# Fitting a minibinder to a DUF3088 family protein

The surface covered by this binder belonged to a DUF3088 family protein from Alphaproteobacteria. In one region, strands presented a phenylalanine and a tryptophan beside a glycine turn. In another, loops offered arginines, polar side chains and backbone groups available for hydrogen bonding.

Target sequence: MKDQLFILAAPFPDGGFDWYCNDCATLEGAMLVNPHWVDKIDVRRVAFPRPRQEIVDLVGPDWQGCPMLVMDKDRAPGDAIIVGDYAILQDVRAIGRALTSRHGGAGPHP

Starting minibinder, 92 residues: NKKKYTGLLKKAKLTKDEALEKVSKTYSQMGYEDLPELLLEAFFSNVESIEFKGRTIKVKDPLKVAFGLSDNEDAEIVNEGGYLEVKLYKLN

Every structure and binding outcome described here was predicted by computation, not measured.

At the start, the binder's Thr26, Tyr27, Met30, Tyr32, Leu35 and Val65 gathered around the target's Phe17 and Trp19, while binder Arg55 reached the glycine turn. The binder's Asp71, Asn72, Leu91 and Asn92 faced the target's loops. Each step made substitutions in the parent, the best design up to that point, and was judged against it.

## Step 1: K2W, Y32I and N72I

With K2W, Y32I and N72I, the modelled interface deteriorated sharply, and the parent was kept. Binder Tyr32 had rested against target Phe17, and binder Asn72 had hydrogen-bonded to target Gln90, which an isoleucine side chain cannot do. Binder Lys2 had only grazed the target. The variant could not be placed reliably, leaving the cause unresolved.

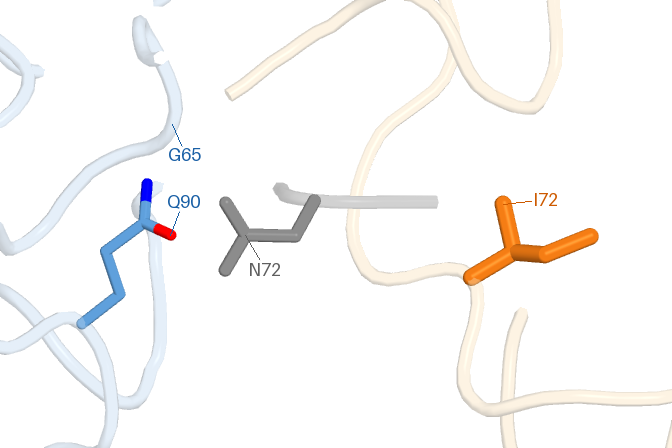
N72I laid onto the parent's pose near target Gly65 and Gln90, with the old side chain gray, the new one orange and target residues blue. The close-ups each come from a single predicted structure, whose polar contacts are dashed; the text follows the consensus of the predictions, so the two can differ.

## Step 2: V65A

V65A made the modelled interface deteriorate and was dropped. From the binder's third helix, valine had contacted the target's Asp14 and Trp19, whereas alanine only brushed Trp19. New contacts appeared elsewhere, but a lone methyl group was probably too small to fill this space.

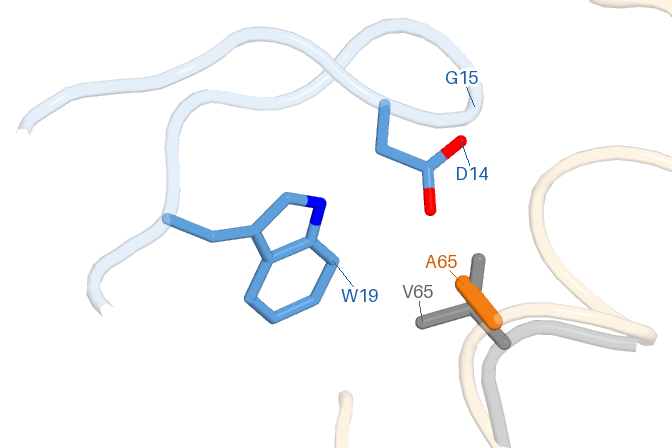
V65A beside target Asp14, Gly15 and Trp19.

## Step 3: N1I, L35W and N92T

After N1I, L35W and N92T, the modelled interface deteriorated greatly. Binder position 1 stayed clear of the target, and Trp35 kept leucine's contact with target Phe17. Binder Thr92 formed a different set of hydrogen bonds, to the target's Asp62, Gln64, Gly65 and Gln90. The bulky tryptophan may have disturbed the fit, but the contacts did not explain so large a loss.

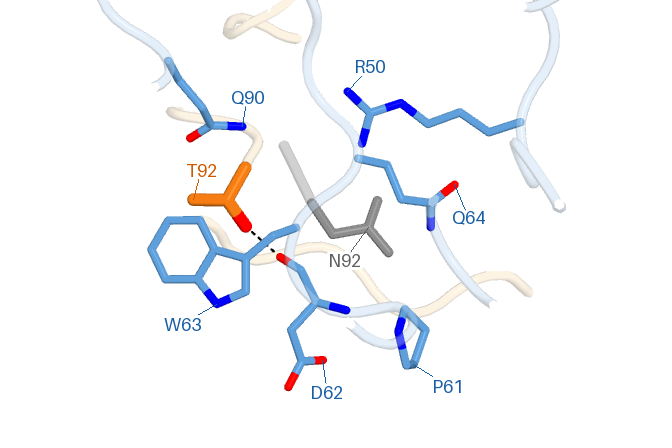
N92T among target Arg50, Asp62, Trp63, Gln64 and Gln90.

## Step 4: Y27E, Y32F and K90H

Combining Y27E, Y32F and K90H caused the modelled interface to deteriorate severely, with no dependable placement of the binder. Tyr27, in its first helix, had lain against the target's Phe17 and Trp19. Burying a charged glutamate beside those rings was plausibly costly, although its effect could not be separated from the other substitutions.

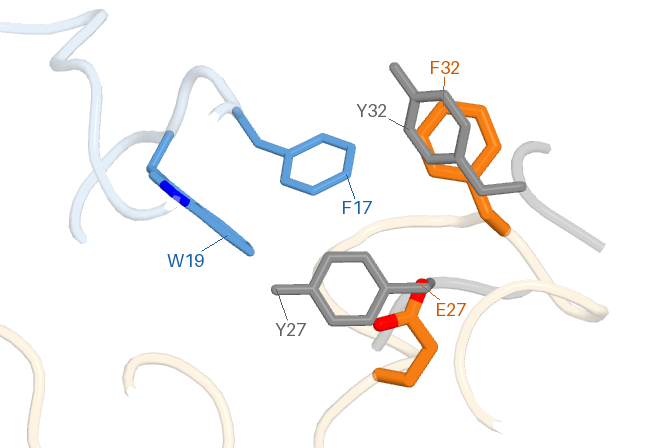
Y27E and Y32F with target Phe17 and Trp19.

## Step 5: L35Q, R55Q and D71N

L35Q, R55Q and D71N led the modelled interface to deteriorate sharply, and the bound arrangement became uncertain. In the parent, Leu35 had touched target Phe17, Arg55 had hydrogen-bonded to the backbone of target Gly16, and Asp71 had formed salt bridges with target Arg50 and Arg52. Neutral amides thus replaced a hydrophobic side chain and both charged ones, and any of these changes could have mattered.

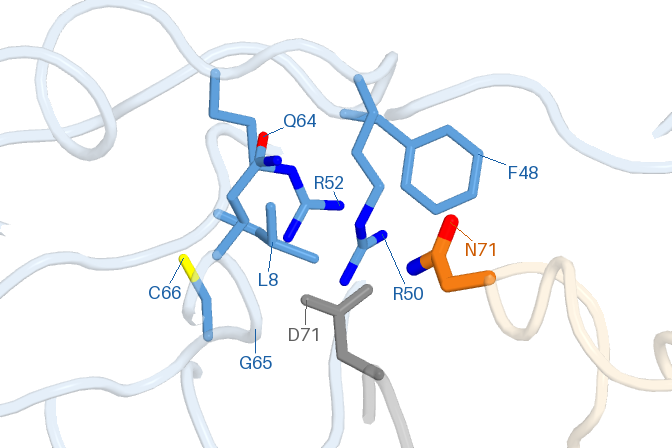
D71N laid onto the parent's pose near target Arg50, Arg52 and Cys66.

## Step 6: Y32K

Y32K left the modelled interface essentially unchanged and was not adopted. Lysine in this binder loop contacted target Phe17 as tyrosine had. Its long hydrocarbon stem may have stood in for the ring, suggesting that the position did not require an aromatic residue.

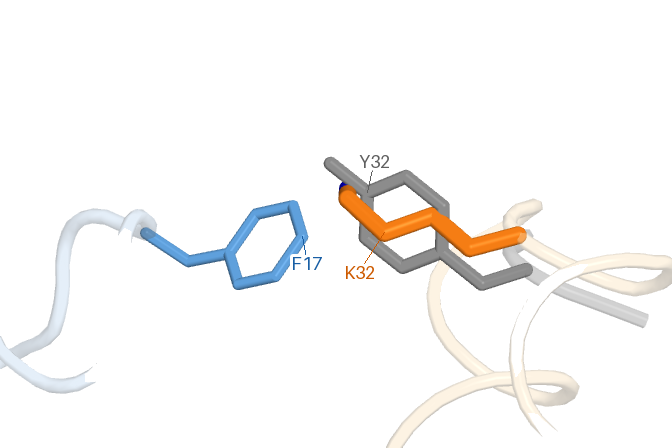
Y32K next to target Phe17.

## Step 7: M30E, D71I and L91Q

With M30E, D71I and L91Q, the modelled interface deteriorated heavily, and no trustworthy complex emerged. The binder's Met30 had leaned on target Trp19, and its Leu91 on target Arg50. Both positions became polar, while binder position 71 lost the charge that complemented the target's arginines. Each was a plausible mismatch, but none was isolated.

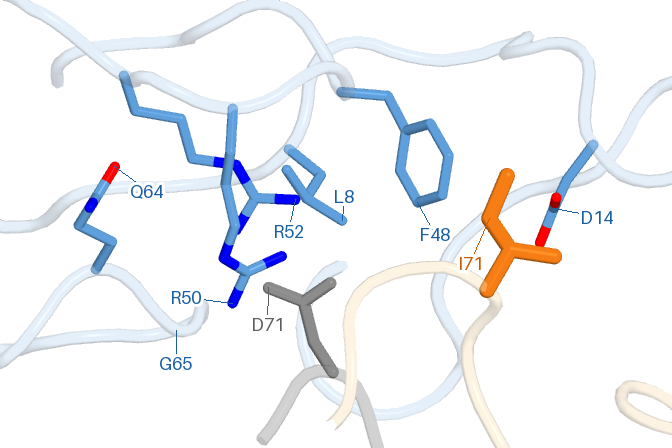
D71I laid onto the parent's pose near target Leu8, Phe48, Arg50 and Arg52.

## Step 8: I57L, V65I and D71H

Under I57L, V65I and D71H, the modelled interface deteriorated. Binder Leu57 made fuller contact with target Phe17, and binder Ile65 retained valine's partners. Binder His71 settled against the target's Leu8, Cys21 and Phe48 but lacked aspartate's salt bridges, a loss that may have outweighed the added packing.

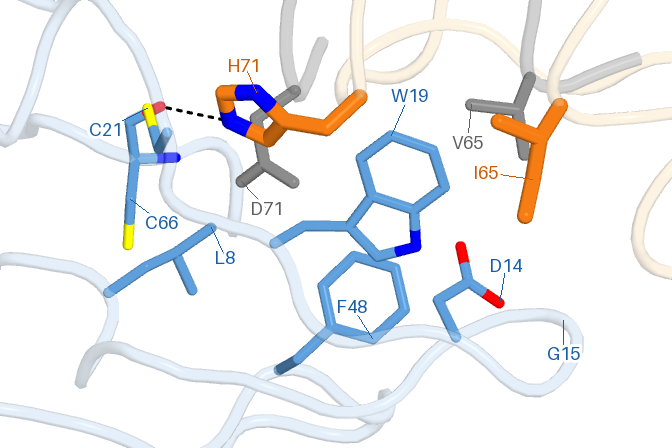
D71H and V65I with target Leu8, Asp14, Trp19, Cys21 and Phe48.

## Step 9: L35E, R55M and P62R

L35E, R55M and P62R together made the modelled interface deteriorate greatly. Binder Arg62 gained a hydrogen bond to the backbone of target Gly15, but binder positions 35 and 55 lost their hold on the target. The binder's Thr26 and Tyr27 also parted from target Trp19, suggesting a general loosening around the aromatic patch.

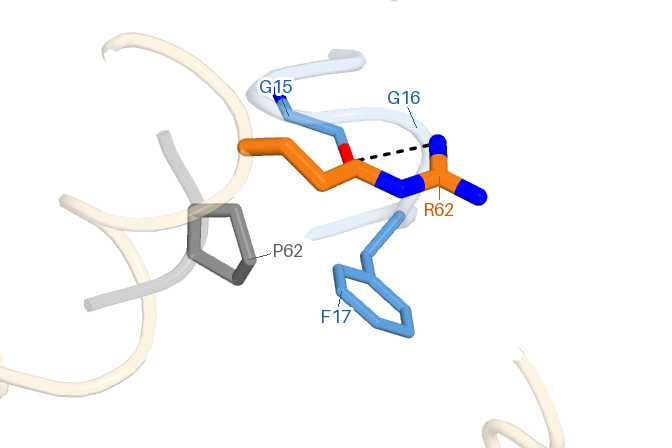
P62R beside target Gly15, Gly16 and Phe17.

## Step 10: N92F

On its own, N92F caused the modelled interface to deteriorate, so the starting design remained the parent. The binder's terminal residue kept its contacts with target Arg50 and Asp62 but lost its hydrogen bond to the backbone of target Pro61. A polar amide seemed better suited to this loop than a nonpolar ring.

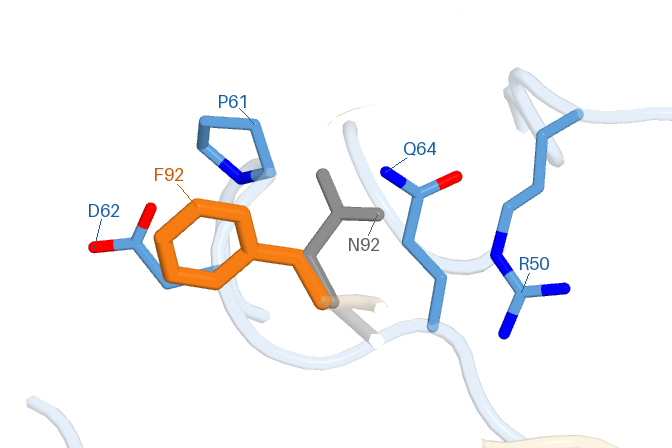
N92F near target Arg50, Pro61, Asp62 and Gln64.

## Step 11: P62A, L88I and L91I

With P62A, L88I and L91I, the modelled interface improved, and all three passed into the new parent. Ala62, in the binder's third helix, sat against target Gly15, which proline had only skimmed. Binder Ile91 kept the contact with target Arg50, and binder Ile88 had no lasting target partner.

Elsewhere, the binder's Arg55 and Ile57 closed onto target Phe17 and its Asp71 onto target Cys66, while its Thr26 left target Trp19. The binder may have seated itself more snugly, though no single substitution could be credited.

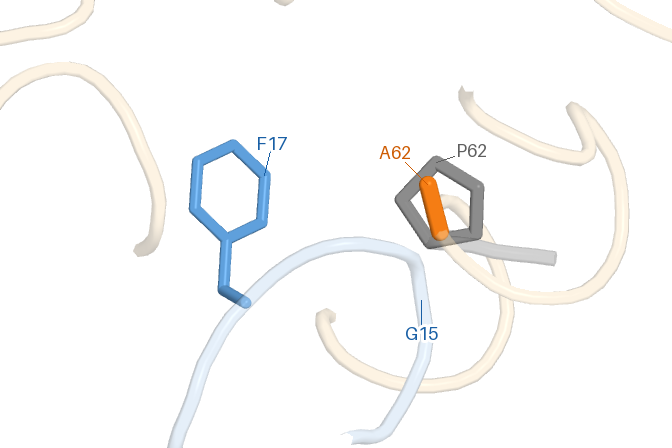
P62A beside target Gly15 and Phe17.

## Step 12: R55H

After R55H, the modelled interface deteriorated. From the binder's third strand, arginine had hydrogen-bonded to the backbone of target Gly16 and lain against target Phe17. Histidine scarcely reached that glycine, and was probably too short to do either job.

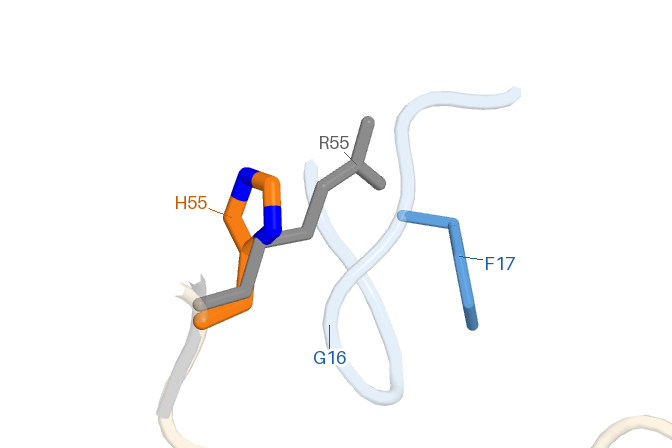
R55H with target Gly16 and Phe17.

## Step 13: K2L

K2L made no appreciable difference to the modelled interface, and the parent stayed. Leucine near the binder's amino terminus touched target Pro51, where lysine had made no consistent contact. An extra hydrophobic contact at this position apparently counted for little.

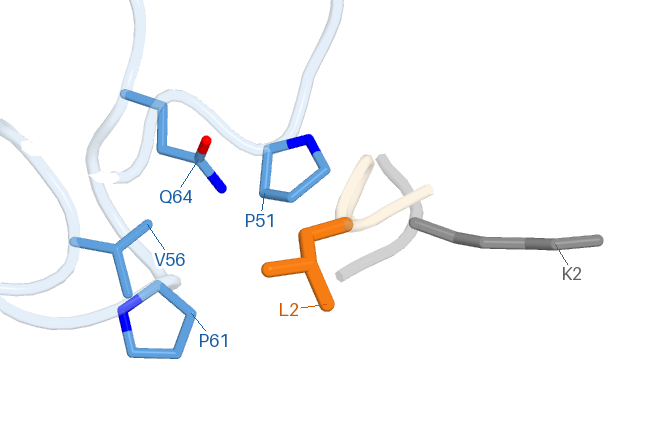
K2L near target Pro51, Val56, Pro61 and Gln64.

## Step 14: K3Y, R55D and I57V

When K3Y, R55D and I57V were introduced, the modelled interface deteriorated severely. Binder Tyr3 found target Arg50, and binder Val57 still met target Phe17. However, the binder's Asp55 fell out of contact, its Ala62 left target Gly15, and its Val65 left target Asp14. Short, negatively charged aspartate cannot donate arginine's hydrogen bond, which may account for part of the loss.

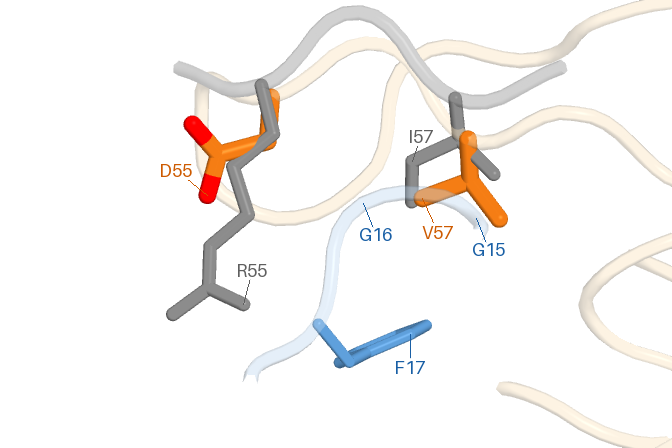
I57V and R55D beside target Gly15, Gly16 and Phe17.

## Step 15: D71Q

D71Q alone was enough for the modelled interface to deteriorate sharply. Glutamine in this binder loop still touched the target's Leu8 and Cys66. Gone were the salt bridge with target Arg52 and the backbone-involving hydrogen bonds with target Arg50 and Cys66. This was the clearest evidence that the site favored a short, negatively charged side chain, and it agreed with the variants carrying asparagine, isoleucine or histidine there.

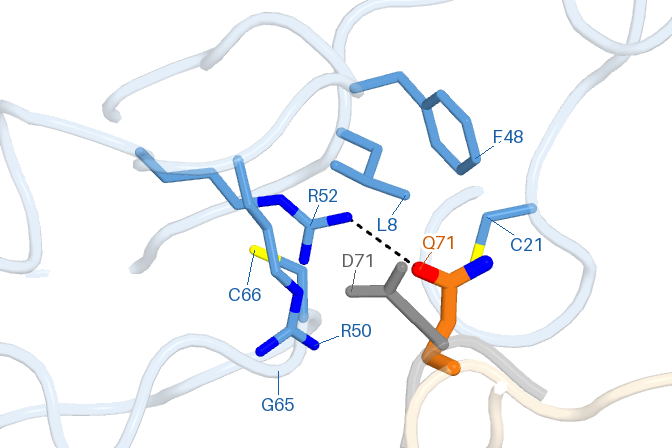
D71Q among target Leu8, Arg50, Arg52 and Cys66.

## Step 16: Y27F, I91R and N92K

Y27F, I91R and N92K made the modelled interface deteriorate greatly. The binder's Phe27 stayed on target Phe17, and its Lys92 preserved the backbone hydrogen bonds that the parent now made to target Gln64, Gly65 and Gln90. Binder Arg91, however, brought positive charge close to target Arg50, and a salt bridge between binder Lys4 and target Asp62 disappeared. Repulsion was a likely contributor, though it was not tested separately.

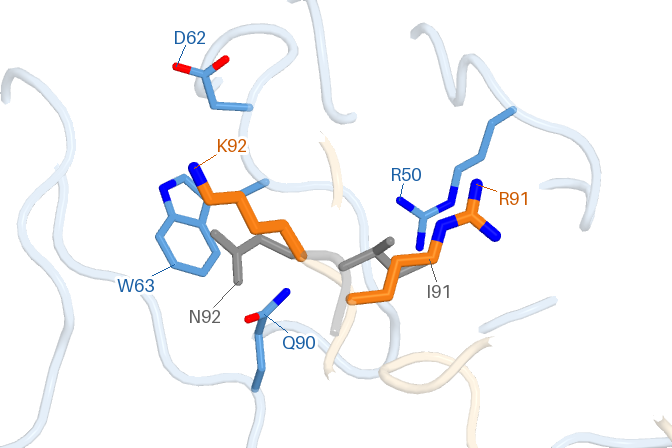
N92K and I91R with target Arg50, Asp62, Trp63 and Gln90.

## Step 17: I57L

Following I57L, the modelled interface improved, and the variant became the parent. Leucine in the binder's third strand contacted target Gly16 as well as Phe17, although binder Ala62 lost touch with target Gly15. Leucine matches isoleucine in size but branches farther from the backbone, a shape that probably fitted the turn better. In step 8, the accompanying substitutions may have masked this benefit.

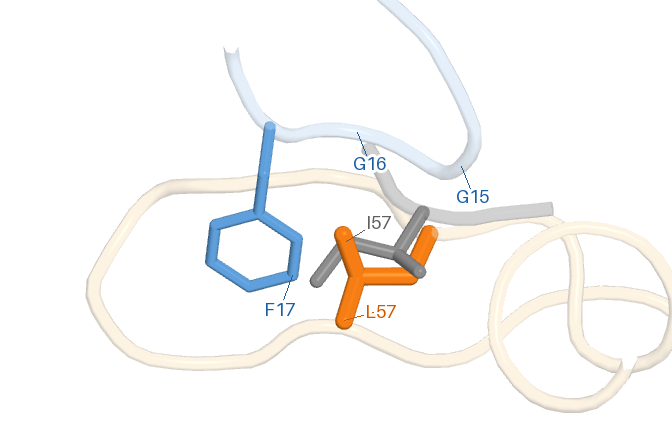
I57L beside target Gly15, Gly16 and Phe17.

## Step 18: A12E, Y32K and L57I

With A12E, Y32K and L57I, the modelled interface deteriorated, and the parent was retained. Binder Glu12 lay clear of the target, and binder Lys32 still met target Phe17. The binder's Ile57 no longer reached target Gly16, and its Val65 left target Asp14. Given steps 6 and 17, the return to isoleucine was the likeliest cause.

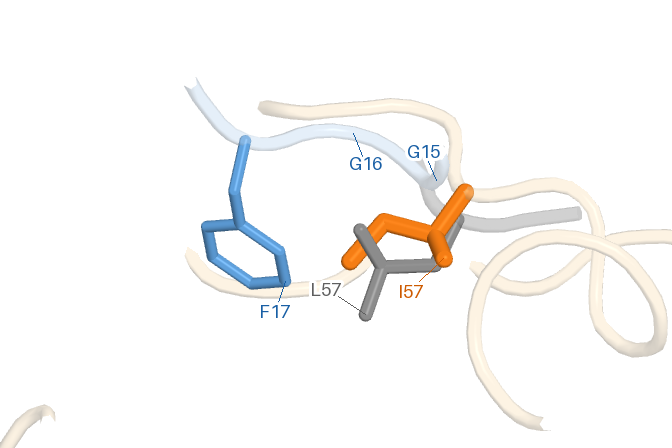
L57I beside target Gly15, Gly16 and Phe17.

## The resulting design: I57L, P62A, L88I and L91I

The best design came from step 17 and carried I57L, P62A, L88I and L91I. Its modelled interface had improved greatly over the start and was predicted with confidence.

Final sequence: NKKKYTGLLKKAKLTKDEALEKVSKTYSQMGYEDLPELLLEAFFSNVESIEFKGRTLKVKDALKVAFGLSDNEDAEIVNEGGYLEVKIYKIN

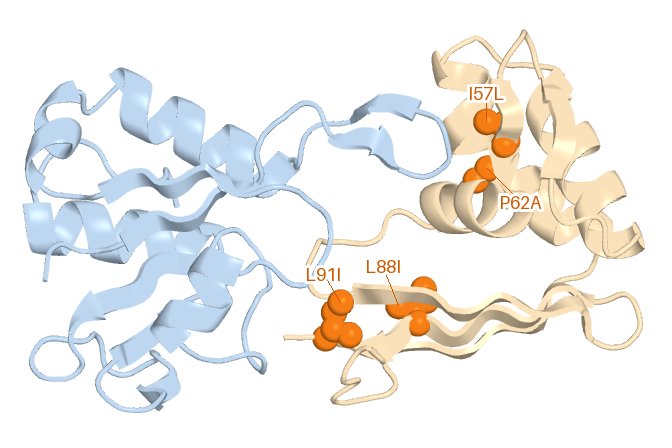
The whole final complex, with the target pale blue, the binder pale orange and side chains that differ from the start as orange spheres.

## What this target wants from a binder

The predictions favored a close-fitting hydrophobic cover for the target's Phe17 and Trp19, supplied by the binder's Tyr27, Met30, Tyr32, Leu35, Leu57 and Val65. Within that cover, leucine did better than isoleucine at 57, valine did better than alanine at 65, and position 32 tolerated lysine. At the target's glycine turn, the favored binder residue was Arg55, a long hydrogen-bond donor. The binder's Ala62, Ile88 and Ile91 were supported only as a group.

Against the target's loops, the predictions favored the short acid of binder Asp71 near target Arg50 and Arg52, with an aliphatic residue at binder position 91. Asparagine was preferred to phenylalanine at binder position 92, and binder Lys4 paired with target Asp62.

The clearest changes to avoid were replacing the binder's Asp71 and shortening its Arg55 or Val65. More tentatively, since they came only in combinations, the predictions disfavored acidic side chains against the aromatic patch and positive charge beside target Arg50.